Side-chain swaps in a minibinder against SirA

How does a small protein grip a surface that is part oily, part polar and part charged? That is the problem posed by this largely helical site on SirA, the sporulation inhibitor of replication protein from Sporolactobacillus. Leucines and isoleucines lie among tyrosines, histidines, glutamine and basic residues, so a binder must cover hydrocarbon without leaving buried polar groups short of partners.

The target sequence: MRSYHIYLIKDSISEHYFGKEEKLFRLFKDCRSAQDKHLKEVMYRQVCYISHHLDVRRFGMQLQTACSFMPEYTYEDPIHYLKSRRPYSEAVLELRDRELKMTAQGTSDMEVTFFEVLRKLDGHFLAIDFQRRQCAWLNPIKNADFLQSKVDLISRDSVH

The starting binder, 84 residues long: MKEEVKKLVEETLEKYKDVLNLKLLSVEETKDSVVFRLERIGTGEKIRVKLDISKVEKLLSESDEEKEAGVQVFVNLLPEEEEF

Nothing here is measured: all structures and binding effects are computational predictions. Each trial makes one or more swaps in the running best, which is initially the starting binder. Residues belong to the binder unless marked as the target's.

1. Q: With E62K, E66Q and L77R, would the binder hold the target more firmly? A: No, the prediction is much less firmly. In the starting design, loop residue E62 hydrogen-bonds to target Y49 and rests against it. On helix 3, E66 grazes that same tyrosine, while L77 nestles against target Y17, K23 and L27. The variant has no reliable placement. Added positive charge may suit this site poorly, but no single swap can be blamed.

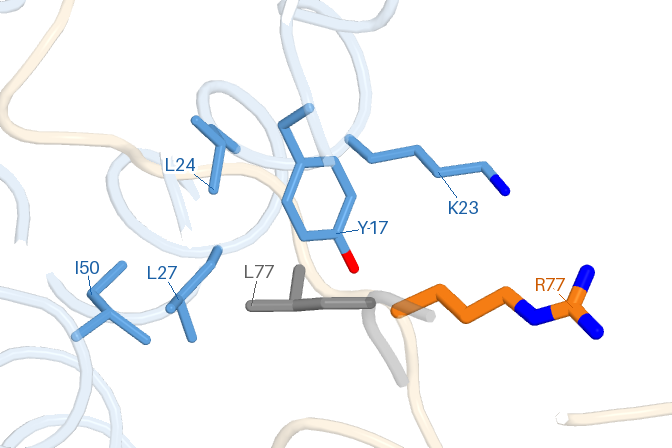
L77R overlaid on the earlier pose near target Y17, K23 and L27, with the old side chain gray, the new one orange and target residues blue. Here and below, any dashes link polar atoms that lie close in one sampled model; some don't hold up in repeat predictions, and the text doesn't count them.

2. Q: How would you characterise the impact of G70L on the bound state? A: The modelled bound state is greatly destabilised. G70, on helix 3, only brushes target Y49, and with leucine there no dependable binding arrangement emerges. Glycine has just a hydrogen for a side chain, so it probably lets the helix approach more closely than a bulky residue can.

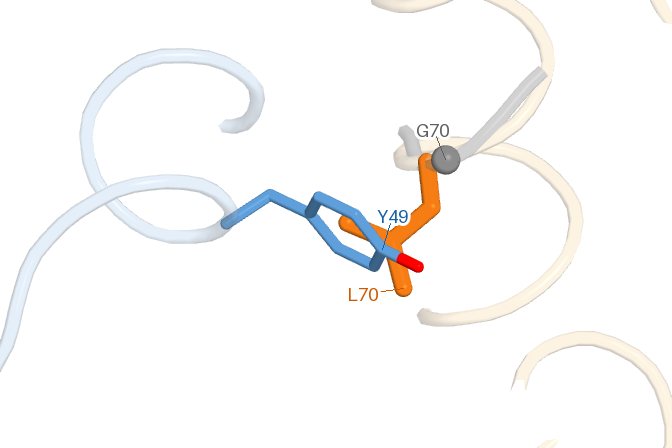
G70L superimposed on the earlier pose beside target Y49.

3. Q: Do E66D, L77I and L78S strengthen or weaken the complex? A: They are predicted to strengthen it greatly, and all three enter the running best. The shorter D66 lies against target Y49, which E66 only grazed. I77 keeps leucine's neighbours but loses its backbone hydrogen bond to target Y17. In the following loop, S78 gives up leucine's packing on target H16 and Y17 and its backbone bond to the latter, now scarcely reaching it. Elsewhere, K55 and F74 gain contact with target H16, and V73 with target Y17. The binder seems to settle differently, though which swap is responsible is unresolved.

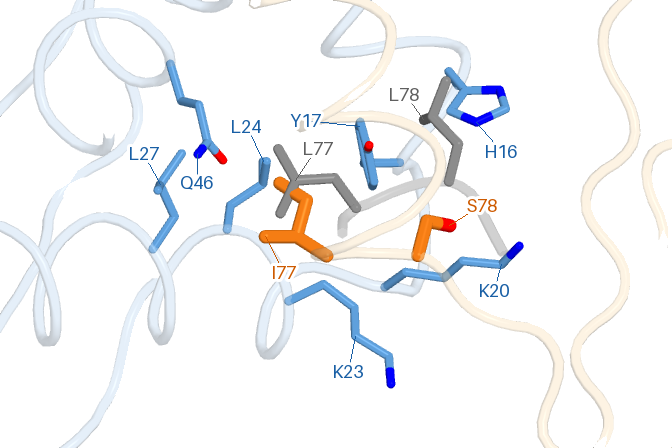
L77I and L78S among target residues including H16, Y17, K23 and L27.

4. Q: Would E68A give the binder a firmer hold? A: No, its computed hold is much weaker. E68, on helix 3, only skims target R45, and alanine makes no lasting contact. So small a change in contact does not explain so large a loss. Perhaps glutamate attracts the arginine from a distance or supports the binder's own structure.

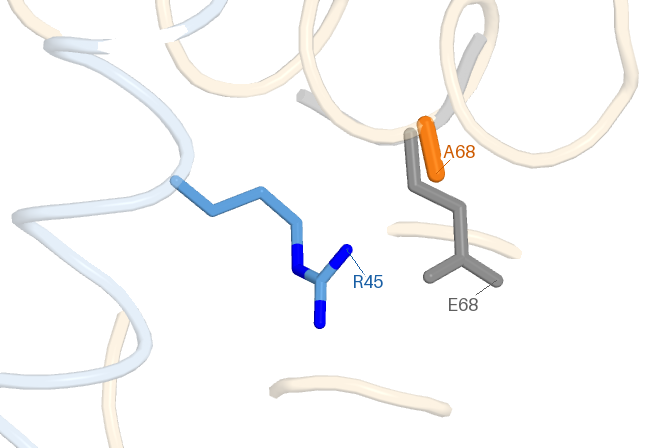
E68A beside target R45.

5. Q: What does E62R do to the bound state? A: It is predicted to destabilise it severely. Glutamate in this loop both hydrogen-bonds to target Y49 and leans on it, whereas the arginine variant cannot be placed with confidence. A carboxylate can accept a hydrogen bond from a tyrosine hydroxyl and arginine's side chain cannot, which may account for the loss.

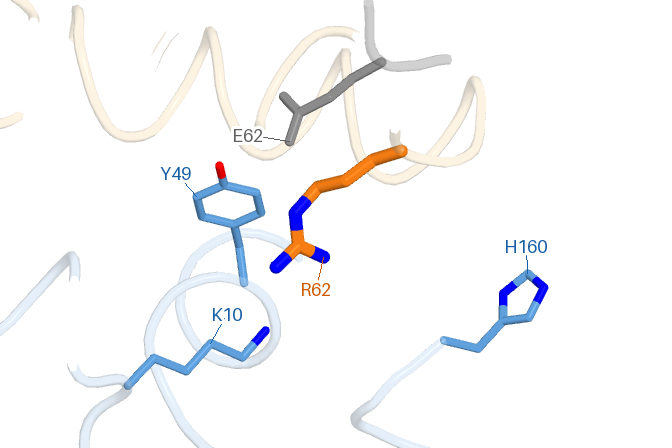
E62R with target K10, Y49 and H160.

6. Q: Does E68D strengthen or weaken the complex? A: It weakens the modelled complex sharply. The helix 3 glutamate has only a glancing contact with target R45, yet aspartate leaves no trustworthy pose. Since aspartate keeps the charge and alanine also fares badly, charge alone seems insufficient. Glutamate's combination of charge and reach may matter, although the contacts do not establish this.

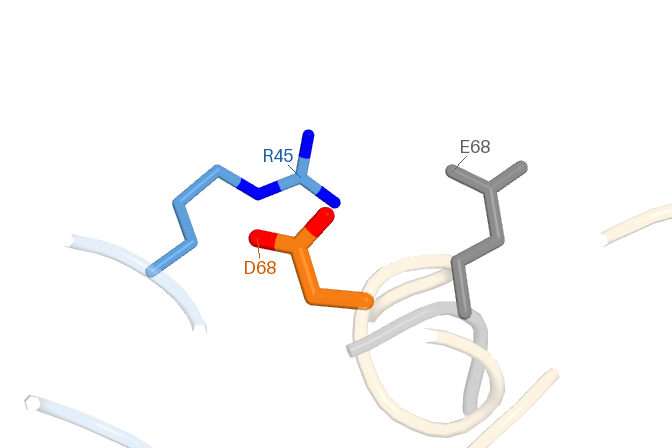
E68D overlaid on the earlier pose near target R45.

7. Q: With K55L, would the binder hold on more firmly? A: Yes, it is predicted to, and L55 joins the running best. This helix 2 position lies against target H16 both before and after. Leucine plausibly offers the histidine ring a better nonpolar surface without bringing a charge along. The gain comes even though V73 loses contact with target Y17, and F74 with target H16.

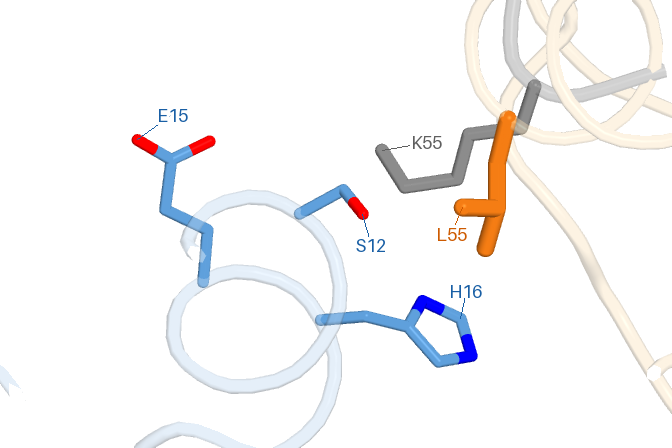
K55L with target S12, E15 and H16.

8. Q: How do S63D, V71D and N76K affect the bound state? A: The computed bound state is strongly destabilised. N76, on helix 3, has a hydrogen bond to target Q46 and a backbone hydrogen bond to target R26. Lysine keeps neither, and the binder sits in a different pose. Positions 63, in the loop, and 71, on helix 3, have no persistent target contact before or after. Losing asparagine may be costly, but so may placing a charge where valine was.

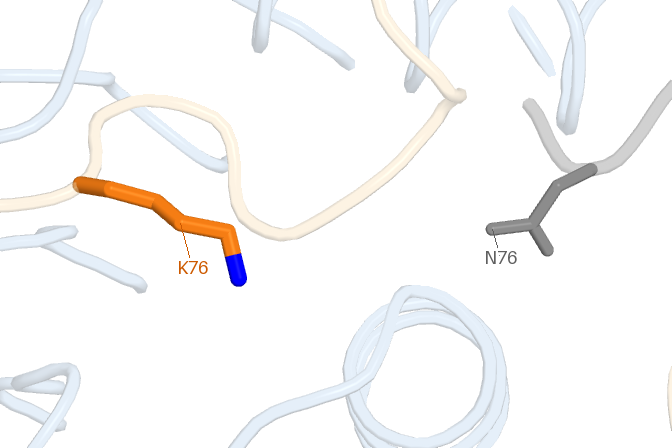
N76K with the old binder overlaid on the new pose and no target residue near enough to draw.

9. Q: Does I77L strengthen or weaken the complex? A: It strengthens the predicted complex, so the original leucine returns to the running best. Both isomers sit against target Y17, K23 and L27, and with leucine F74 regains target H16. Leucine branches farther from the backbone, which may suit both helix 3 and this patch. The gain in trial 3 therefore probably comes from E66D, L78S or both.

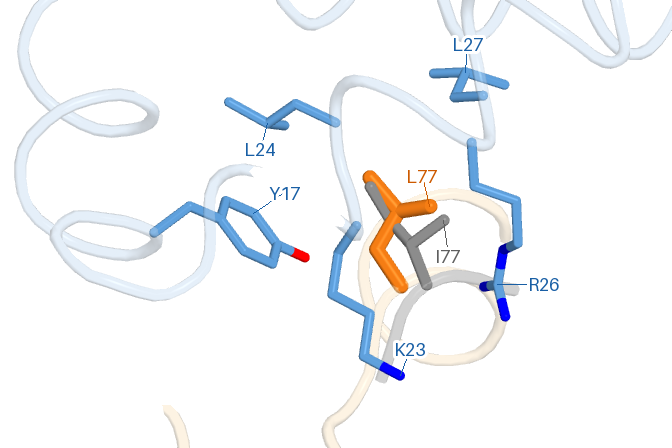
I77L among target Y17, K23, L24, R26 and L27.

10. Q: Would L51Q, G70I and F74I together tighten the binder's hold? A: No, the expected hold is far looser. Beforehand, L51 on strand 3 grazes target H16, G70 grazes target Y49, and F74 on helix 3 fits among target I13, H16, Y17 and Y49. Afterwards there is no convincing placement. Removing the aromatic ring could leave a gap, and isoleucine at 70 could crowd the interface, but these effects cannot be separated.

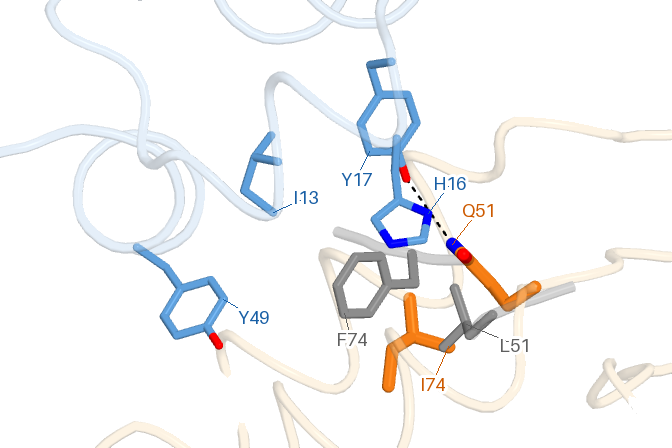
F74I and L51Q with target I13, H16, Y17 and Y49.

11. Q: What is the impact of D66I on the bound state? A: The modelled bound state is destabilised. Either residue rests on target Y49 from helix 3. With isoleucine, L59 also reaches that tyrosine and S78 hydrogen-bonds to target Y17, but E62 loses its bond and packing with target Y49, and F74 loses target H16. The new contacts apparently fail to repay the lost ones.

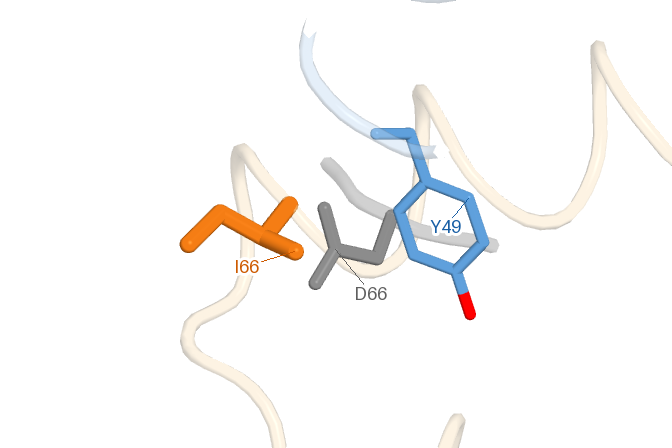
D66I beside target Y49.

12. Q: Do E62R, G70N and L77V strengthen or weaken the complex? A: They weaken it greatly in the prediction. The swaps replace a hydrogen-bond partner of target Y49, add bulk beside that ring, and shorten the side chain lying on target Y17, K23 and L27. No reliable pose results. E62R is already damaging alone in trial 5, so little can be concluded about the other two.

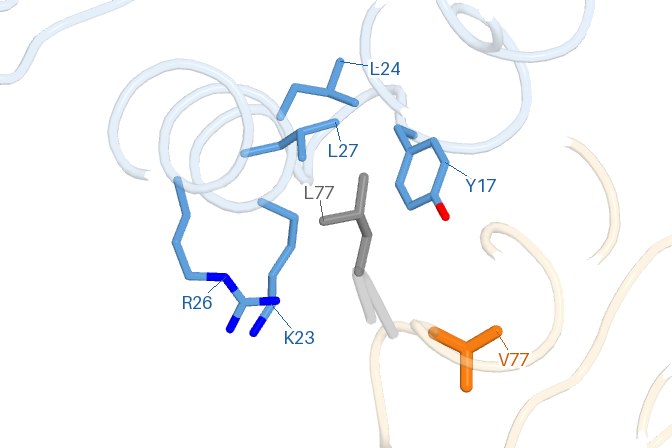
L77V superimposed on the earlier pose near target Y17, K23 and L27.

13. Q: With Q72A, would the binder grip more firmly? A: No, the predicted grip is about as firm as before, and the running best keeps Q72. Glutamine and alanine both touch target Q46 from helix 3. This suggests that the useful contact comes from atoms near the backbone, with the amide adding little.

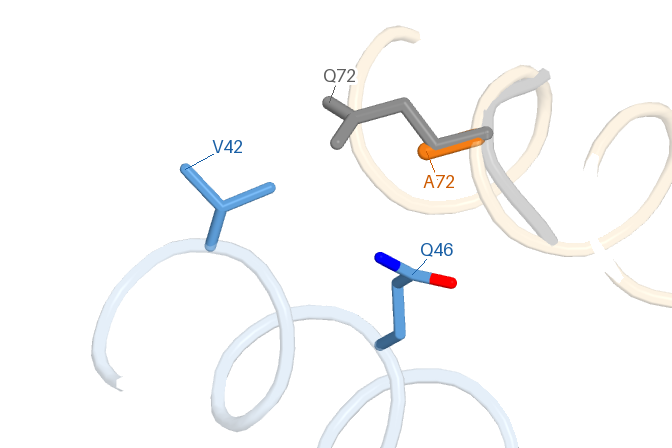
Q72A with target V42 and Q46.

14. Q: How would you describe the effect of E62D on the bound state? A: The computed bound state is destabilised. Aspartate preserves the loop's hydrogen bond to target Y49 but no longer packs against that residue. With the charge unchanged, the likely difference is glutamate's extra methylene, which supplies both reach and a little nonpolar surface.

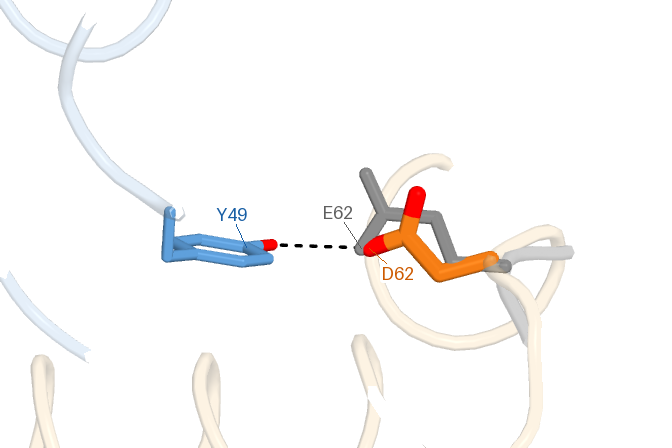
E62D beside target Y49.

15. Q: Is the complex stronger or weaker with E62L, Q72E and F74M? A: It is predicted to be much weaker. L62 still lies on target Y49 but cannot hydrogen-bond through its side chain, and M74 has no stable contact where phenylalanine met target I13, H16, Y17 and Y49. Meanwhile E72 stays against target Q46 and adds a salt bridge to target R45, S78 hydrogen-bonds to target Y17, and P79 gains a backbone bond to target K23. These polar gains, which must compete with water, seem unable to offset the losses.

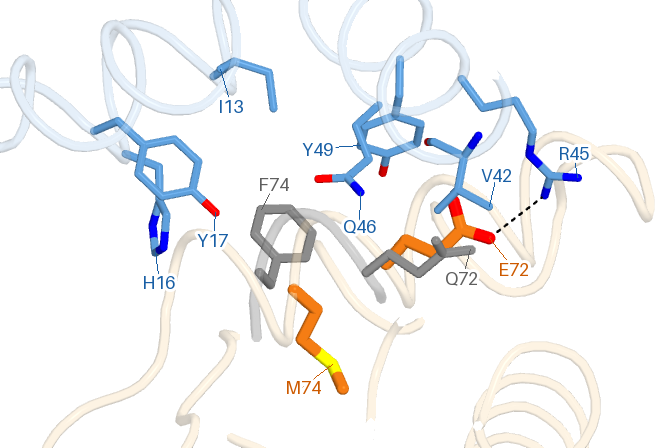
Q72E and F74M with target residues including H16, Y17, R45, Q46 and Y49.

16. Q: Would the binder hold more firmly with E62P? A: No, far less firmly, according to the prediction. Glutamate's hydrogen bond and packing at target Y49 give way to an uncertain pose. Like arginine, proline offers no side-chain acceptor for the hydroxyl, and its ring may also force the loop into an unsuitable shape.

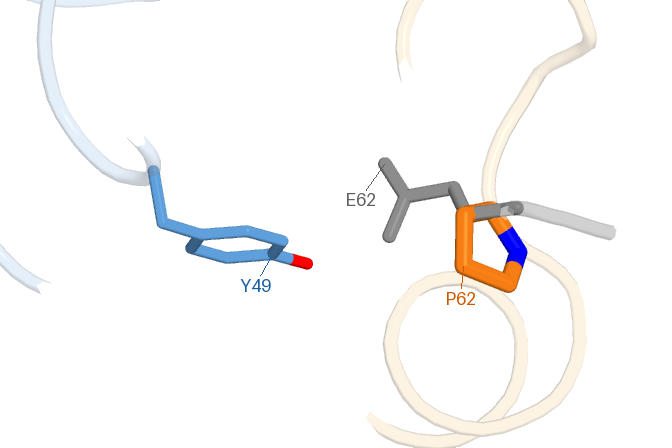
E62P overlaid on the earlier pose beside target Y49.

17. Q: How does A69D affect the bound state? A: The modelled bound state is heavily destabilised. A69, on helix 3, tucks against target R45 and Y49, whereas the aspartate variant finds no dependable placement. A nearby arginine does not guarantee a salt bridge. The space probably suits a methyl group better than a carboxylate, which is costly to bury and makes aspartate a poorer fit in a helix.

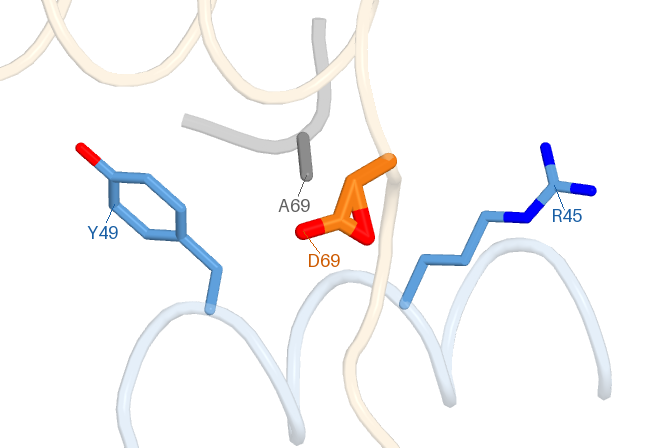
A69D superimposed on the earlier pose with target R45 and Y49.

18. Q: Does K58N strengthen or weaken the complex? A: It weakens the predicted complex. Both residues merely brush target S12 from helix 2, so the local contact offers no explanation. Elsewhere, L55 gains target S12 and S78 hydrogen-bonds to target Y17, while E62 loses its bond to target Y49 and F74 loses target H16 and Y17. A small shift of the binder may be trading valuable contacts for lesser ones.

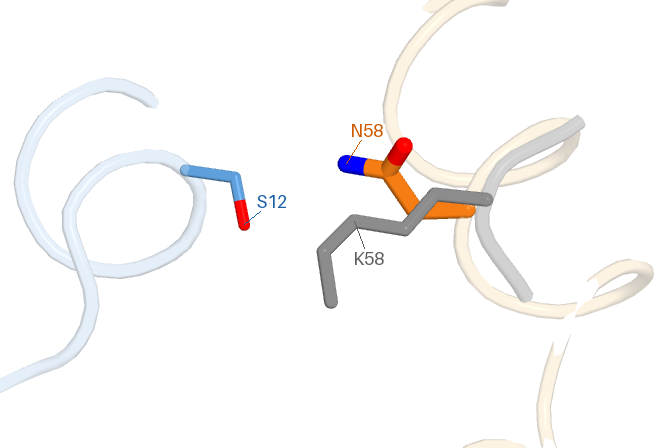
K58N beside target S12.

The overall best is the design from trial 9, which differs from the start by K55L, E66D and L78S. It is predicted to bind far better than the starting binder, and its interface is modelled with confidence.

Its sequence: MKEEVKKLVEETLEKYKDVLNLKLLSVEETKDSVVFRLERIGTGEKIRVKLDISLVEKLLSESDEDKEAGVQVFVNLSPEEEEF

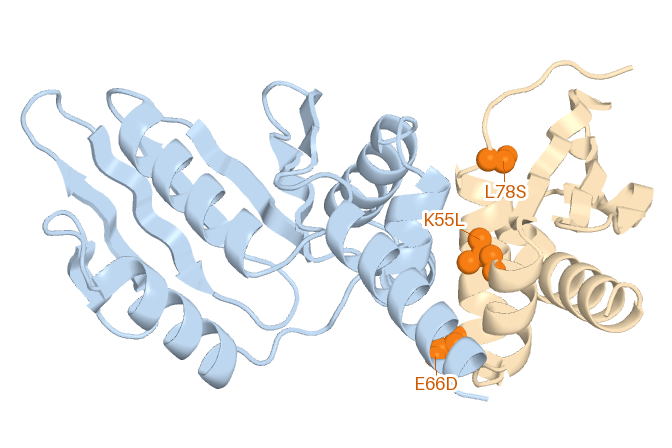
The whole final complex, with the target pale blue, the binder pale orange and the side chains that differ from the start as orange spheres.

What, then, does this target want? The predictions favor an interface carried by helix 3, with an aromatic F74 among target I13, H16, Y17 and Y49, although that position is never swapped alone. They prefer leucine to isoleucine at 77, against target Y17, K23 and L27, and leucine to lysine at 55, against target H16. Around target Y49 they favor glutamate at 62, long enough both to hydrogen-bond and to pack, aspartate over isoleucine at 66, and the small residues A69 and G70.

In the final model, V73 lies on target Q46, Y49 and I50, N76 hydrogen-bonds to target Q46, Y16 meets target V42 and P79 meets target K20, but no trial isolates their worth. Position 72 tolerates alanine, while glutamate is favored at 68 for reasons the contacts leave unclear.

The predictions argue against replacing E62, shortening E68, putting aspartate at 69 or adding bulk at 70. They also caution against accepting new contacts at the expense of those that E62 and F74 already make.